# Fitting a helical minibinder to a DUF2283 domain

One arginine stands out on this target, a DUF2283 domain-containing protein: it sits in a loop and meets both helices of the 64-residue starting binder.

Target: MRRDYFELDVTNVDWVENDGDPSKPNVVIEFTGAAAELEERLTDRSGNLLDESEVDAALRLTDDLDDPDAGGVVAVTNRITGEFVLELNEDADDVLKFVRAARRYGEATGDDGRYRVEIRVDGEELAVYEKATFLVYSEDGDLLRSHSLIPSGIEL

Starting binder: MKPPESYTDEEIEALREEMRQRFEELLREEPGLSAEEIWEKHWNYFHPLFWLFWERVYREQDRQ

Folding the sequences together gives this model.
């Protein structure tokens, strides 16, 4: 599956700057392609959909954050096998704004699910996850803790 | 671990299977923990493997 077959859209993040009521940040990942391949990657050997604890979502930067056009790769992976479910190119600023909103949402509400991820194929919902962790890595693979969403009491 | 580019596809698949088996063992030993909690508790084992797999995928895609 090619990166340009995926589109990412982020909603419910503007309340942070507008002093609005907290809303759970939402990521929509749209795939335009053969649904069977993506469905297979989202299922285990028993044919069950991966649950939210088995799915990891992360950003790897491809540029220095001092670059105003810095980019990165968003990846969704199977935590158990390390296999990629999907990957896509995205602007670093858009992702980091989302992570800040998710952090503030969790702080304001105490909700265990700090953000929501929808994976869609040709406009139809394939999977929805409620998540609390989003790790951001530098171009060289260093964990950027200050830019990441890490649950309280976890030492990474 | 050796540099990501030095692994063959077969070696990577063997490491994925080893990781999967270790994950299943840990889930049995700690049945009150979710897969995410297992991964985070055993970070020093899982994170280097995940990073290796991520780097290996990037190697196949021309970086711009």
């Amino acid at each position: 599956m090619r990166r340009d077959y995926f589109e990412l859209d982020v909603t419910n993040v503007d309340w942070v700057e507008n002093d609005g009521d907290p809303s759970k940040p939402n990521v929509v990942i749209e795939f335009t392609g053969a649904a069977a391949e993506l469905e297979e990657r989202l299922t285990d050997r028993s044919g069950n959909l991966l649950d939210e604890s088995e799915v990891d979502a992360a950003l790897r930067l491809t540029d220095d954050l001092d670059d105003p056009d810095a980019g990165g790769v968003v990846a969704v992976t199977n935590r158990i096998t390390g296999e990629f479910v999907l990957e896509l190119n995205e602007d670093a600023d858009d992702v980091l704004k989302f992570v800040r909103a998710a952090r503030r949402y969790g702080e304001a509400t105490g909700d265990d699910g700090r953000y929501r991820v929808e994976i869609r194929v040709d406009g139809e919902e394939l999977a929805v996850y409620e998540k609390a962790t989003f790790l951001v890595y530098s171009e060289d693979g260093d964990l950027l803790r200050s830019h990441s969403l890490i649950p309280s009491g976890i030492e990474l | 671990m050796k540099p990501p580019e030095s692994y063959t596809d077969e070696e990577i698949e063997a490491l994925r299977e080893e990781m999967r088996q270790r994950f299943e063992e840990l889930l049995r030993e700690e049945p009150g923990l979710s897969a995410e909690e297992i991964w985070e508790k055993h970070w020093n084992y899982f994170h280097p493997l995940f990073w290796l797999f991520w780097e290996r995928v990037y190697r196949e895609q021309d970086r711009q």

That arginine is Arg79. The binder's first helix rests against its loop, while the second crosses neighbouring strands. All structures and binding outcomes here come from computation, and none is measured. Each mutant is built from the running best and compared with it. Replaced residues always belong to the binder, and their contact partners to the target.

## Trp43Pro, His47Glu and Trp51His

All three sit in helix 2. Trp43 touches target Leu135 and Leu143, His47 touches Tyr137, and Trp51 lies against Arg60 and Tyr137. Together the replacements probably impair binding severely. No reliable pose emerges. Proline, which disrupts helices, is a suspect, but its effect is not isolated.

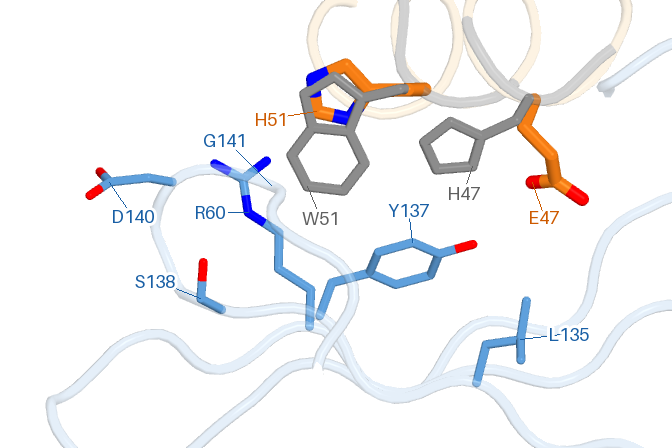
Trp51His and His47Glu, overlaid on the earlier pose near Arg60 and Tyr137, with old side chains gray, new ones orange and target residues blue. The close-ups each come from a single predicted structure, whose polar contacts are dashed; some don't hold up in repeat predictions, and the text doesn't count them.

## Phe23Tyr and Glu36Lys

Phe23, in helix 1, contacts target Arg79 and Ile80. Glu36, in helix 2, forms a salt bridge with Arg79. The double change hurts predicted binding badly, leaving the binder's placement uncertain. Lysine may repel the arginine that glutamate attracts, though Tyr23 could also contribute.

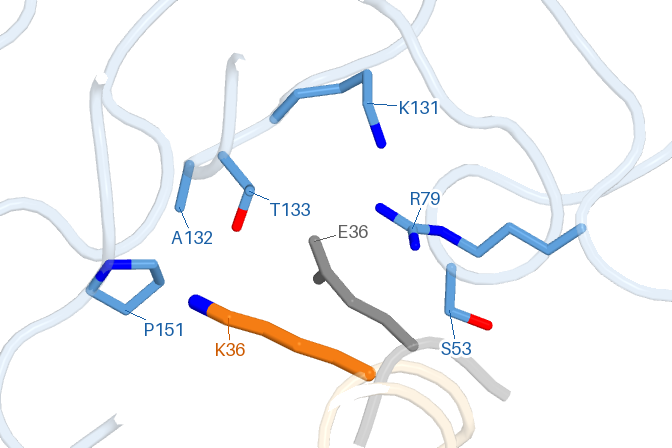
Glu36Lys overlaid on the earlier pose, near target Ser53, Arg79 and Lys131.

## Met19Lys, Trp54Tyr and Tyr58Trp

Met19, in helix 1, touches target Thr81. In helix 2, Trp54 covers a patch including Ala58, Phe84 and Tyr137, and Tyr58 meets Arg3, Arg60 and Val73. Introduced into this binder, the trio is a major predicted setback. Without a dependable pose, contacts cannot explain why.

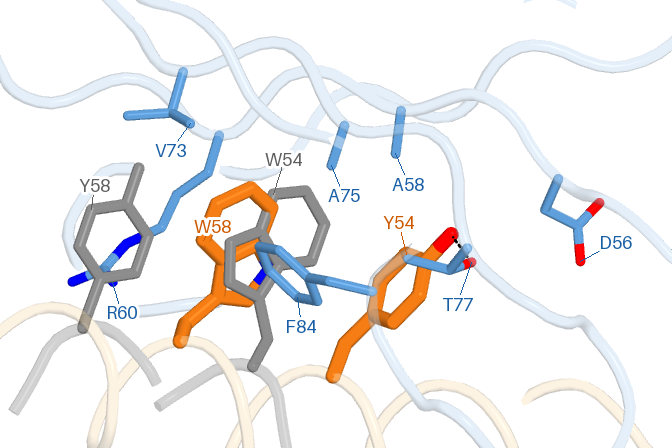
Trp54Tyr and Tyr58Trp, with target Ala58, Arg60, Val73 and Phe84.

## Trp54Tyr and Tyr58Trp

The same two aromatics, over target Phe84 and Val73, now trade places while Met19 stays. This variant is a keeper, predicted to bind better, and becomes the running best. The pose shifts: Tyr54 retains Phe84 and Tyr137, while Trp58 keeps Arg60 and Val73 and gains Phe84. The larger ring may fit better one turn along the helix. Comparison with the previous mutant shows that Lys19 is costly in this setting.

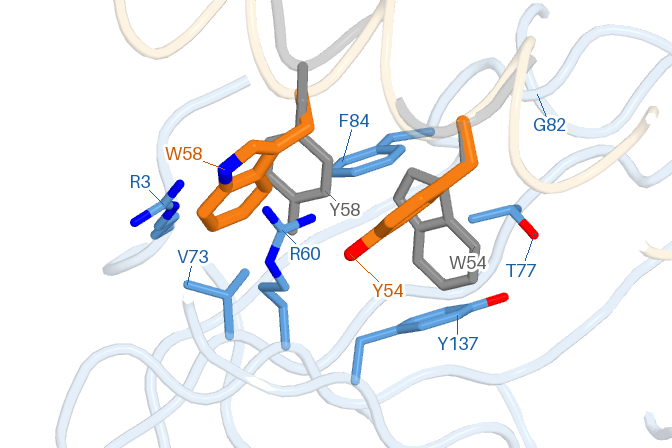
Trp54Tyr and Tyr58Trp near target Arg60, Val73 and Phe84, with the old binder overlaid on the new pose.

## Glu13Gln, Phe53Trp and Glu55Asp

Glu13 has no lasting partner, Phe53 touches target Thr81, and Glu55 pairs with Arg60. These replacements probably weaken binding greatly, and no credible pose results. Tryptophan might crowd the loop, or the shorter aspartate might fall short of Arg60.

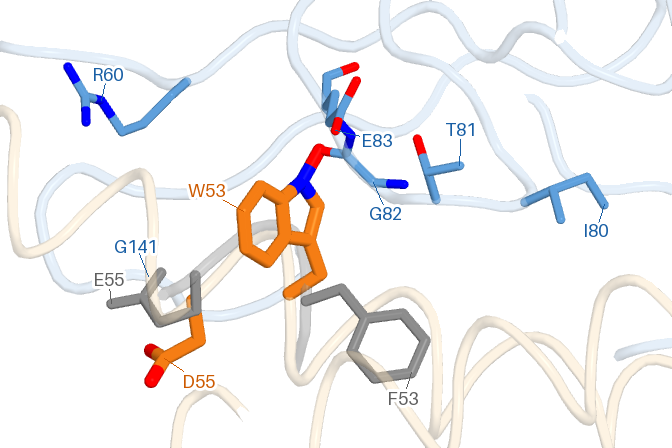
Phe53Trp and Glu55Asp, with target Arg60 and Thr81.

## Trp43Pro and Phe50Arg

Trp43 now lies against target Leu143, Arg145, Pro151 and Ile154, and Phe50 against Thr77, Arg79 and Leu135. The change does heavy damage to predicted binding, with no trustworthy pose. Two hydrophobic rings disappear, and Arg50 may also bring positive charge too near Arg79.

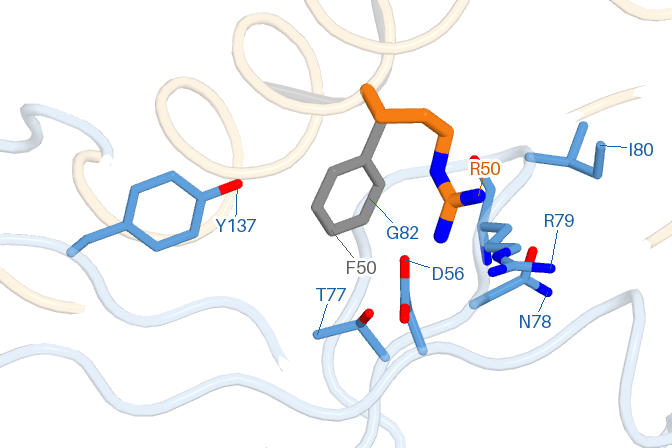
Phe50Arg overlaid on the earlier pose, near target Thr77 and Arg79.

## Trp43Pro and Val57Asn

Trp43 has those same partners, and Val57 touches target Glu83 and Phe84. In this binder, the pair is a severe predicted setback, again without a settled pose. Every mutant carrying Pro43 behaves this way, consistent with a lost anchor or distorted helix, though proline is never tested alone.

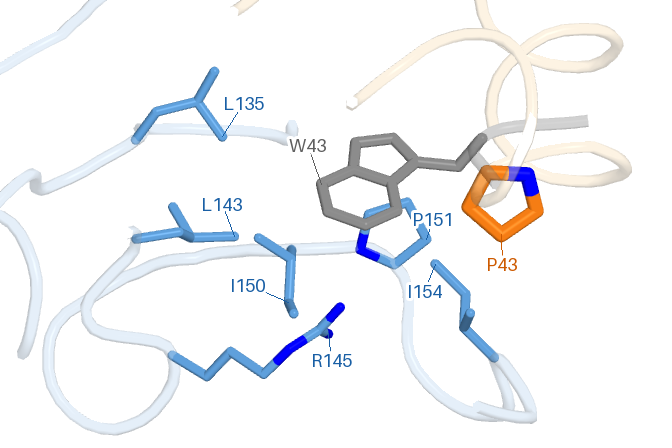
Trp43Pro overlaid on the earlier pose, near target Leu143, Pro151 and Ile154.

## Glu40Val, Phe53Trp and Trp58Glu

Glu40 contacts target Pro151, Phe53 contacts Thr81, and Trp58 spans Arg60, Val73 and Phe84. This variant is dropped, as its predicted binding is far worse. No pose is convincing. Glutamate could hardly replace the broad hydrophobic face of Trp58, but Trp53, present in an earlier loss, is also suspect.

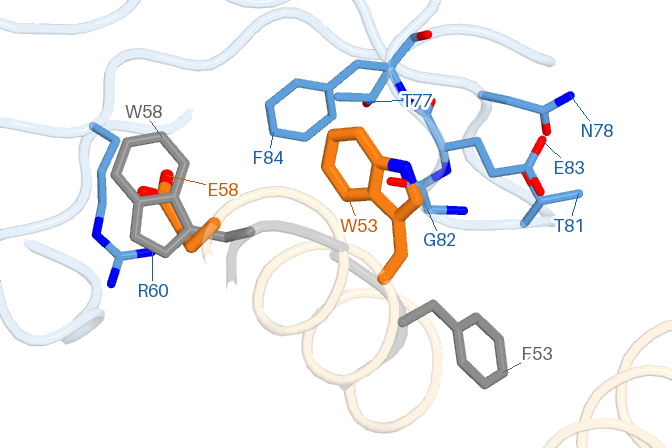
Phe53Trp and Trp58Glu overlaid on the earlier pose, near target Arg60, Thr81 and Phe84.

## Gln61Arg

Near the end of helix 2, Gln61 touches target Phe84 and hydrogen-bonds to Glu87. Gln61Arg probably impairs binding. Arginine forms a salt bridge with Glu87 but also approaches the positive Arg41. Repulsion may offset the new attraction here, so a salt bridge needs judging with its neighbours.

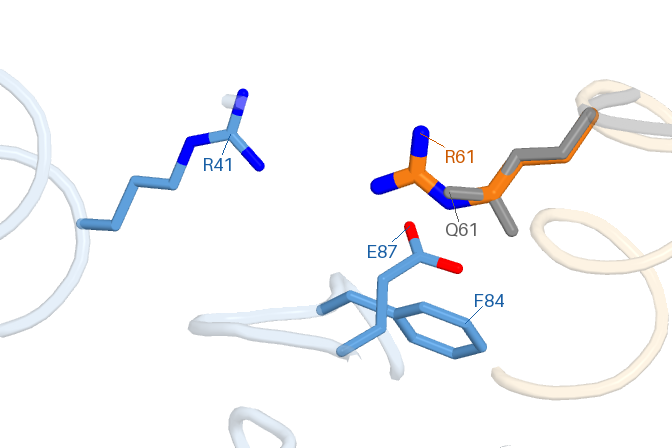
Gln61Arg, with target Arg41, Phe84 and Glu87.

## His47Glu and Val57Asn

His47 touches target Leu135 and hydrogen-bonds to Tyr137, while Val57 rests on Glu83 and Phe84. The paired change hurts modelled binding. Glu47 only grazes Tyr137 and Leu143. Asn57 keeps Phe84 and hydrogen-bonds to the Gly82 backbone, which may not repay the loss of nonpolar packing.

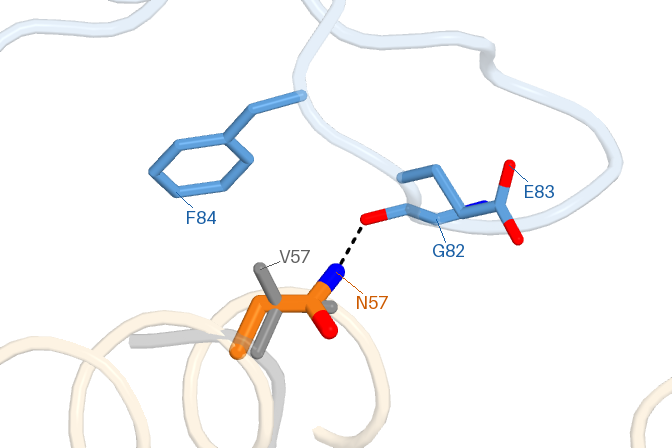
Val57Asn, with target Gly82, Glu83 and Phe84.

## Glu36Tyr

Glu36 now forms salt bridges with both target Arg79 and Lys131. Introduced alone, Glu36Tyr is a large setback for predicted binding, and the pose becomes unreliable. Neither tyrosine nor the earlier lysine supplies a negative charge, suggesting that this basic patch needs an acid.

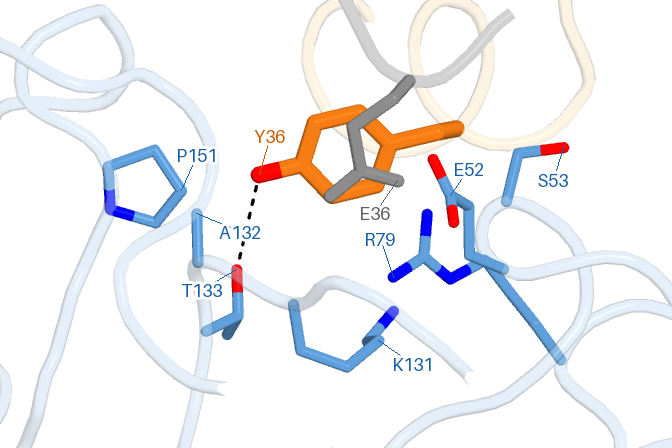
Glu36Tyr, with target Ser53, Arg79 and Lys131.

## Glu40Gln, Tyr54Trp and Gln61Arg

Glu40 touches target Pro151, Tyr54 touches Phe84 and Tyr137, and Gln61 bonds to Glu87. The variant is dropped, with much weaker binding expected. Gln40 adds Ile154, Trp54 adds Ala58, Arg60 and Thr77, and Arg61 again pairs with Glu87. Meanwhile binder Trp43 gains Leu135 but loses Leu143, Arg145 and Pro151. Tryptophans at both 54 and 58 may seat the helix poorly despite the extra local contacts.

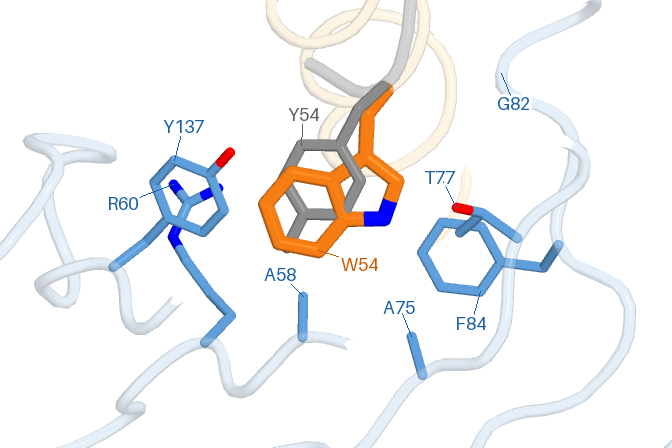
Tyr54Trp, with target Ala58, Arg60, Phe84 and Tyr137.

## Met19Lys, Trp51His and Gln61Arg

Met19 only brushes target Arg79 and Ile80. Trp51 contacts Tyr137 and hydrogen-bonds to the Gly141 backbone, and Gln61 bonds to Glu87. Together the replacements probably improve binding, and all three enter the running best.

Lys19 hydrogen-bonds to the backbone of Arg79 and Ile80, His51 preserves the tryptophan's contacts with a smaller ring, and Arg61 pairs with Glu87. Binder Arg16 gains a salt bridge with target Glu83, although Glu36 loses Lys131. A firmer hold on the loop is a plausible cause. Yet Lys19 and Arg61 each hurt earlier, so the benefit appears to depend on the combination.

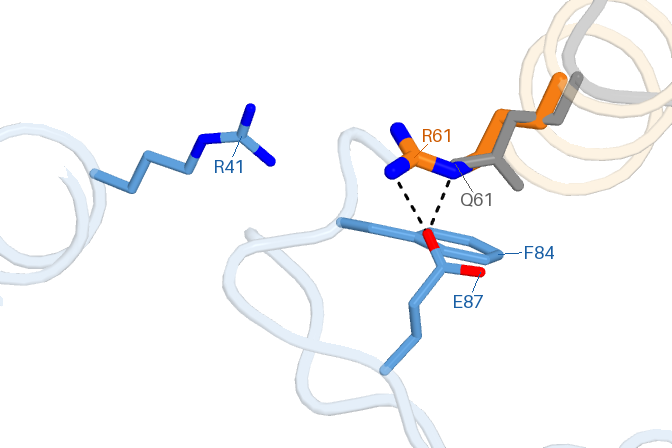
Gln61Arg, with target Arg41, Phe84 and Glu87.

## Asp62Gln

Asp62, near the binder's C terminus, has no steady partner. The Asp62Gln change helps predicted binding and joins the running best. Gln62 makes only glancing contact with target Arg3, too little to explain the gain. Glutamine's greater preference for helices may contribute.

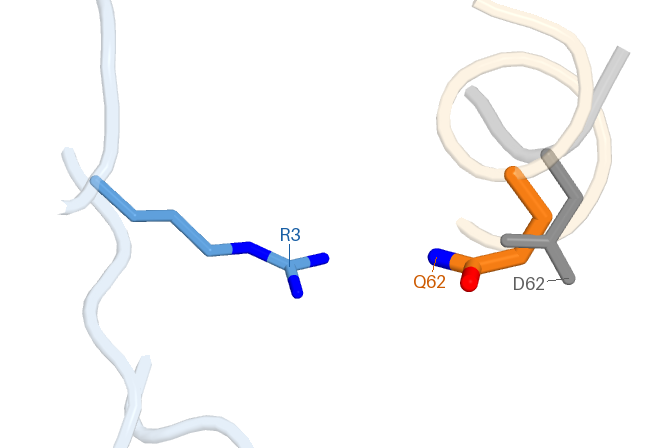
Asp62Gln, with target Arg3.

## His47Glu

His47 now rests on target Leu135 and Leu143. Introduced into this binder, His47Glu is about neutral for predicted binding, so histidine stays. Glu47 just grazes Leu143, suggesting that this packing matters little. That points toward Asn57 in the earlier His47Glu and Val57Asn mutant, although the background differs.

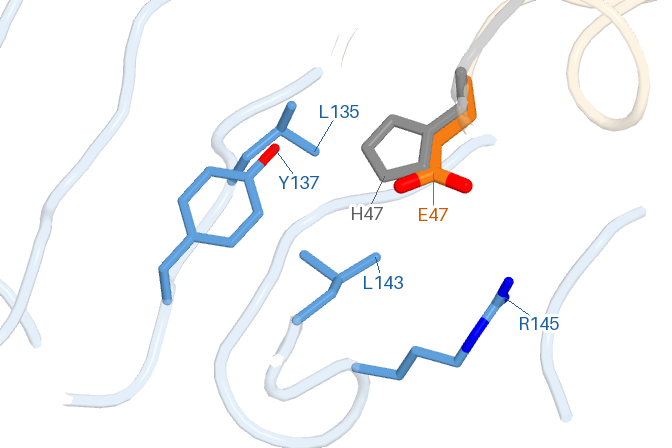
His47Glu, with target Leu135, Tyr137 and Leu143.

## Phe50Met, His51Ala and Tyr54His

Phe50 contacts target Thr77, Arg79, Gly82 and Leu135. His51 meets Tyr137 and Gly141, and Tyr54 meets Arg60, Phe84 and Tyr137. This variant is dropped, being predicted to bind far worse. The pose shifts, Met50 touches only Thr77 and Tyr137, and His54 loses Tyr137, though Ala51 keeps it. Binder Arg16 also loses Glu83. Removing or shrinking three rings likely leaves the centre underpacked.

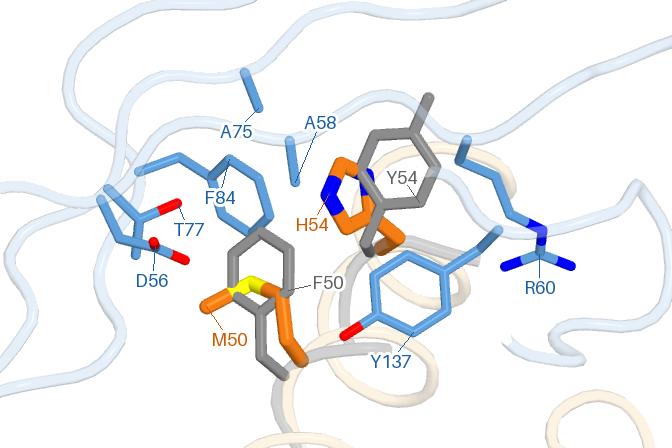
Tyr54His and Phe50Met near target Thr77, Phe84 and Tyr137, with the old binder overlaid on the new pose.

## Arg16His, His47Met and Arg61Met

Arg16 hydrogen-bonds to the target's Thr81 backbone and pairs with Glu83. His47 touches Leu135 and Leu143, and Arg61 pairs with Glu87. The replacements probably impair binding sharply. His16 touches Ile80 and Thr81, Met47 keeps Leu135, and Met61 keeps Phe84 and Glu87, but both salt bridges vanish. Their loss is the likelier cause, since position 47 tolerates glutamate.

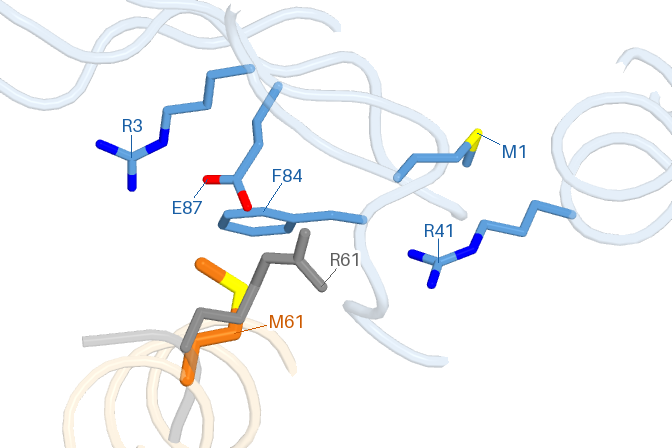
Arg61Met, with target Arg41, Phe84 and Glu87.

## Lys19Tyr

Lys19 hydrogen-bonds to the backbone of target Arg79 and Ile80. The Lys19Tyr change hurts predicted binding greatly. Tyrosine touches both residues but bonds only to Arg79, and binder Trp39 loses target Ser53 and Ile80. In this setting, a flexible amine seems to suit the loop better than a rigid ring.

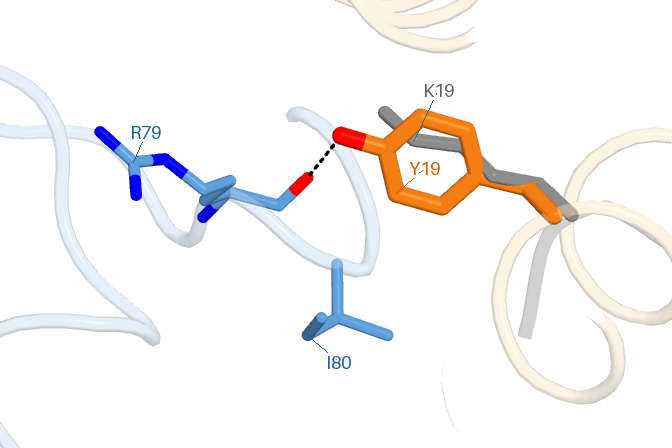
Lys19Tyr, with target Arg79 and Ile80.

## The final design

The best design overall carries Met19Lys, Trp51His, Trp54Tyr, Tyr58Trp, Gln61Arg and Asp62Gln. It is predicted to bind far better than the start, with a confidently modelled interface.

Final binder: MKPPESYTDEEIEALREEKRQRFEELLREEPGLSAEEIWEKHWNYFHPLFHLFYERVWRERQRQ

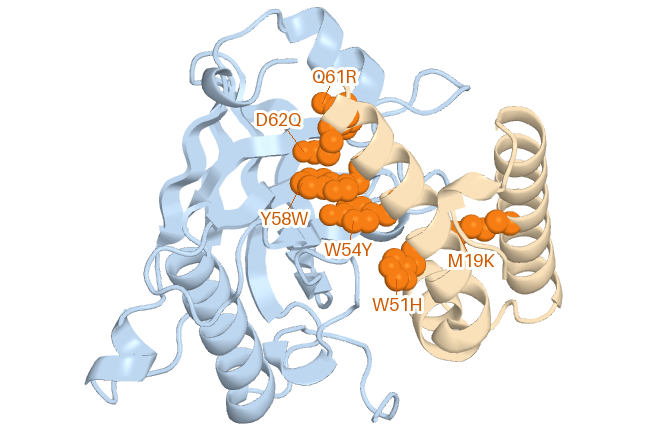
The final complex, with the target pale blue, the binder pale orange and side chains differing from the start as orange spheres.

## What this target wants

The predictions favor an aromatic face along binder helix 2: Trp43 against target Leu135, Pro151 and Ile154, Phe50 against Thr77 and Arg79, and Tyr54 and Trp58 around Arg60 and Phe84. Nonpolar Val57 adjoins them, and histidine suffices at 51. Most of this evidence comes from grouped replacements.

Single replacements make the clearest case for an acid at binder position 36, facing target Arg79, and for keeping Lys19 against the loop backbone in the final setting. Arg16 and Arg61 reach target Glu83 and Glu87, though Arg61 is favored only alongside Lys19 and His51. Glutamine is preferred to aspartate at 62, and position 47 is comparatively forgiving.

The predictions argue against proline at 43, losing the acid at 36, tyrosine at 19 and stripping the central rings. They also warrant caution with tryptophan at 53, or at both 54 and 58.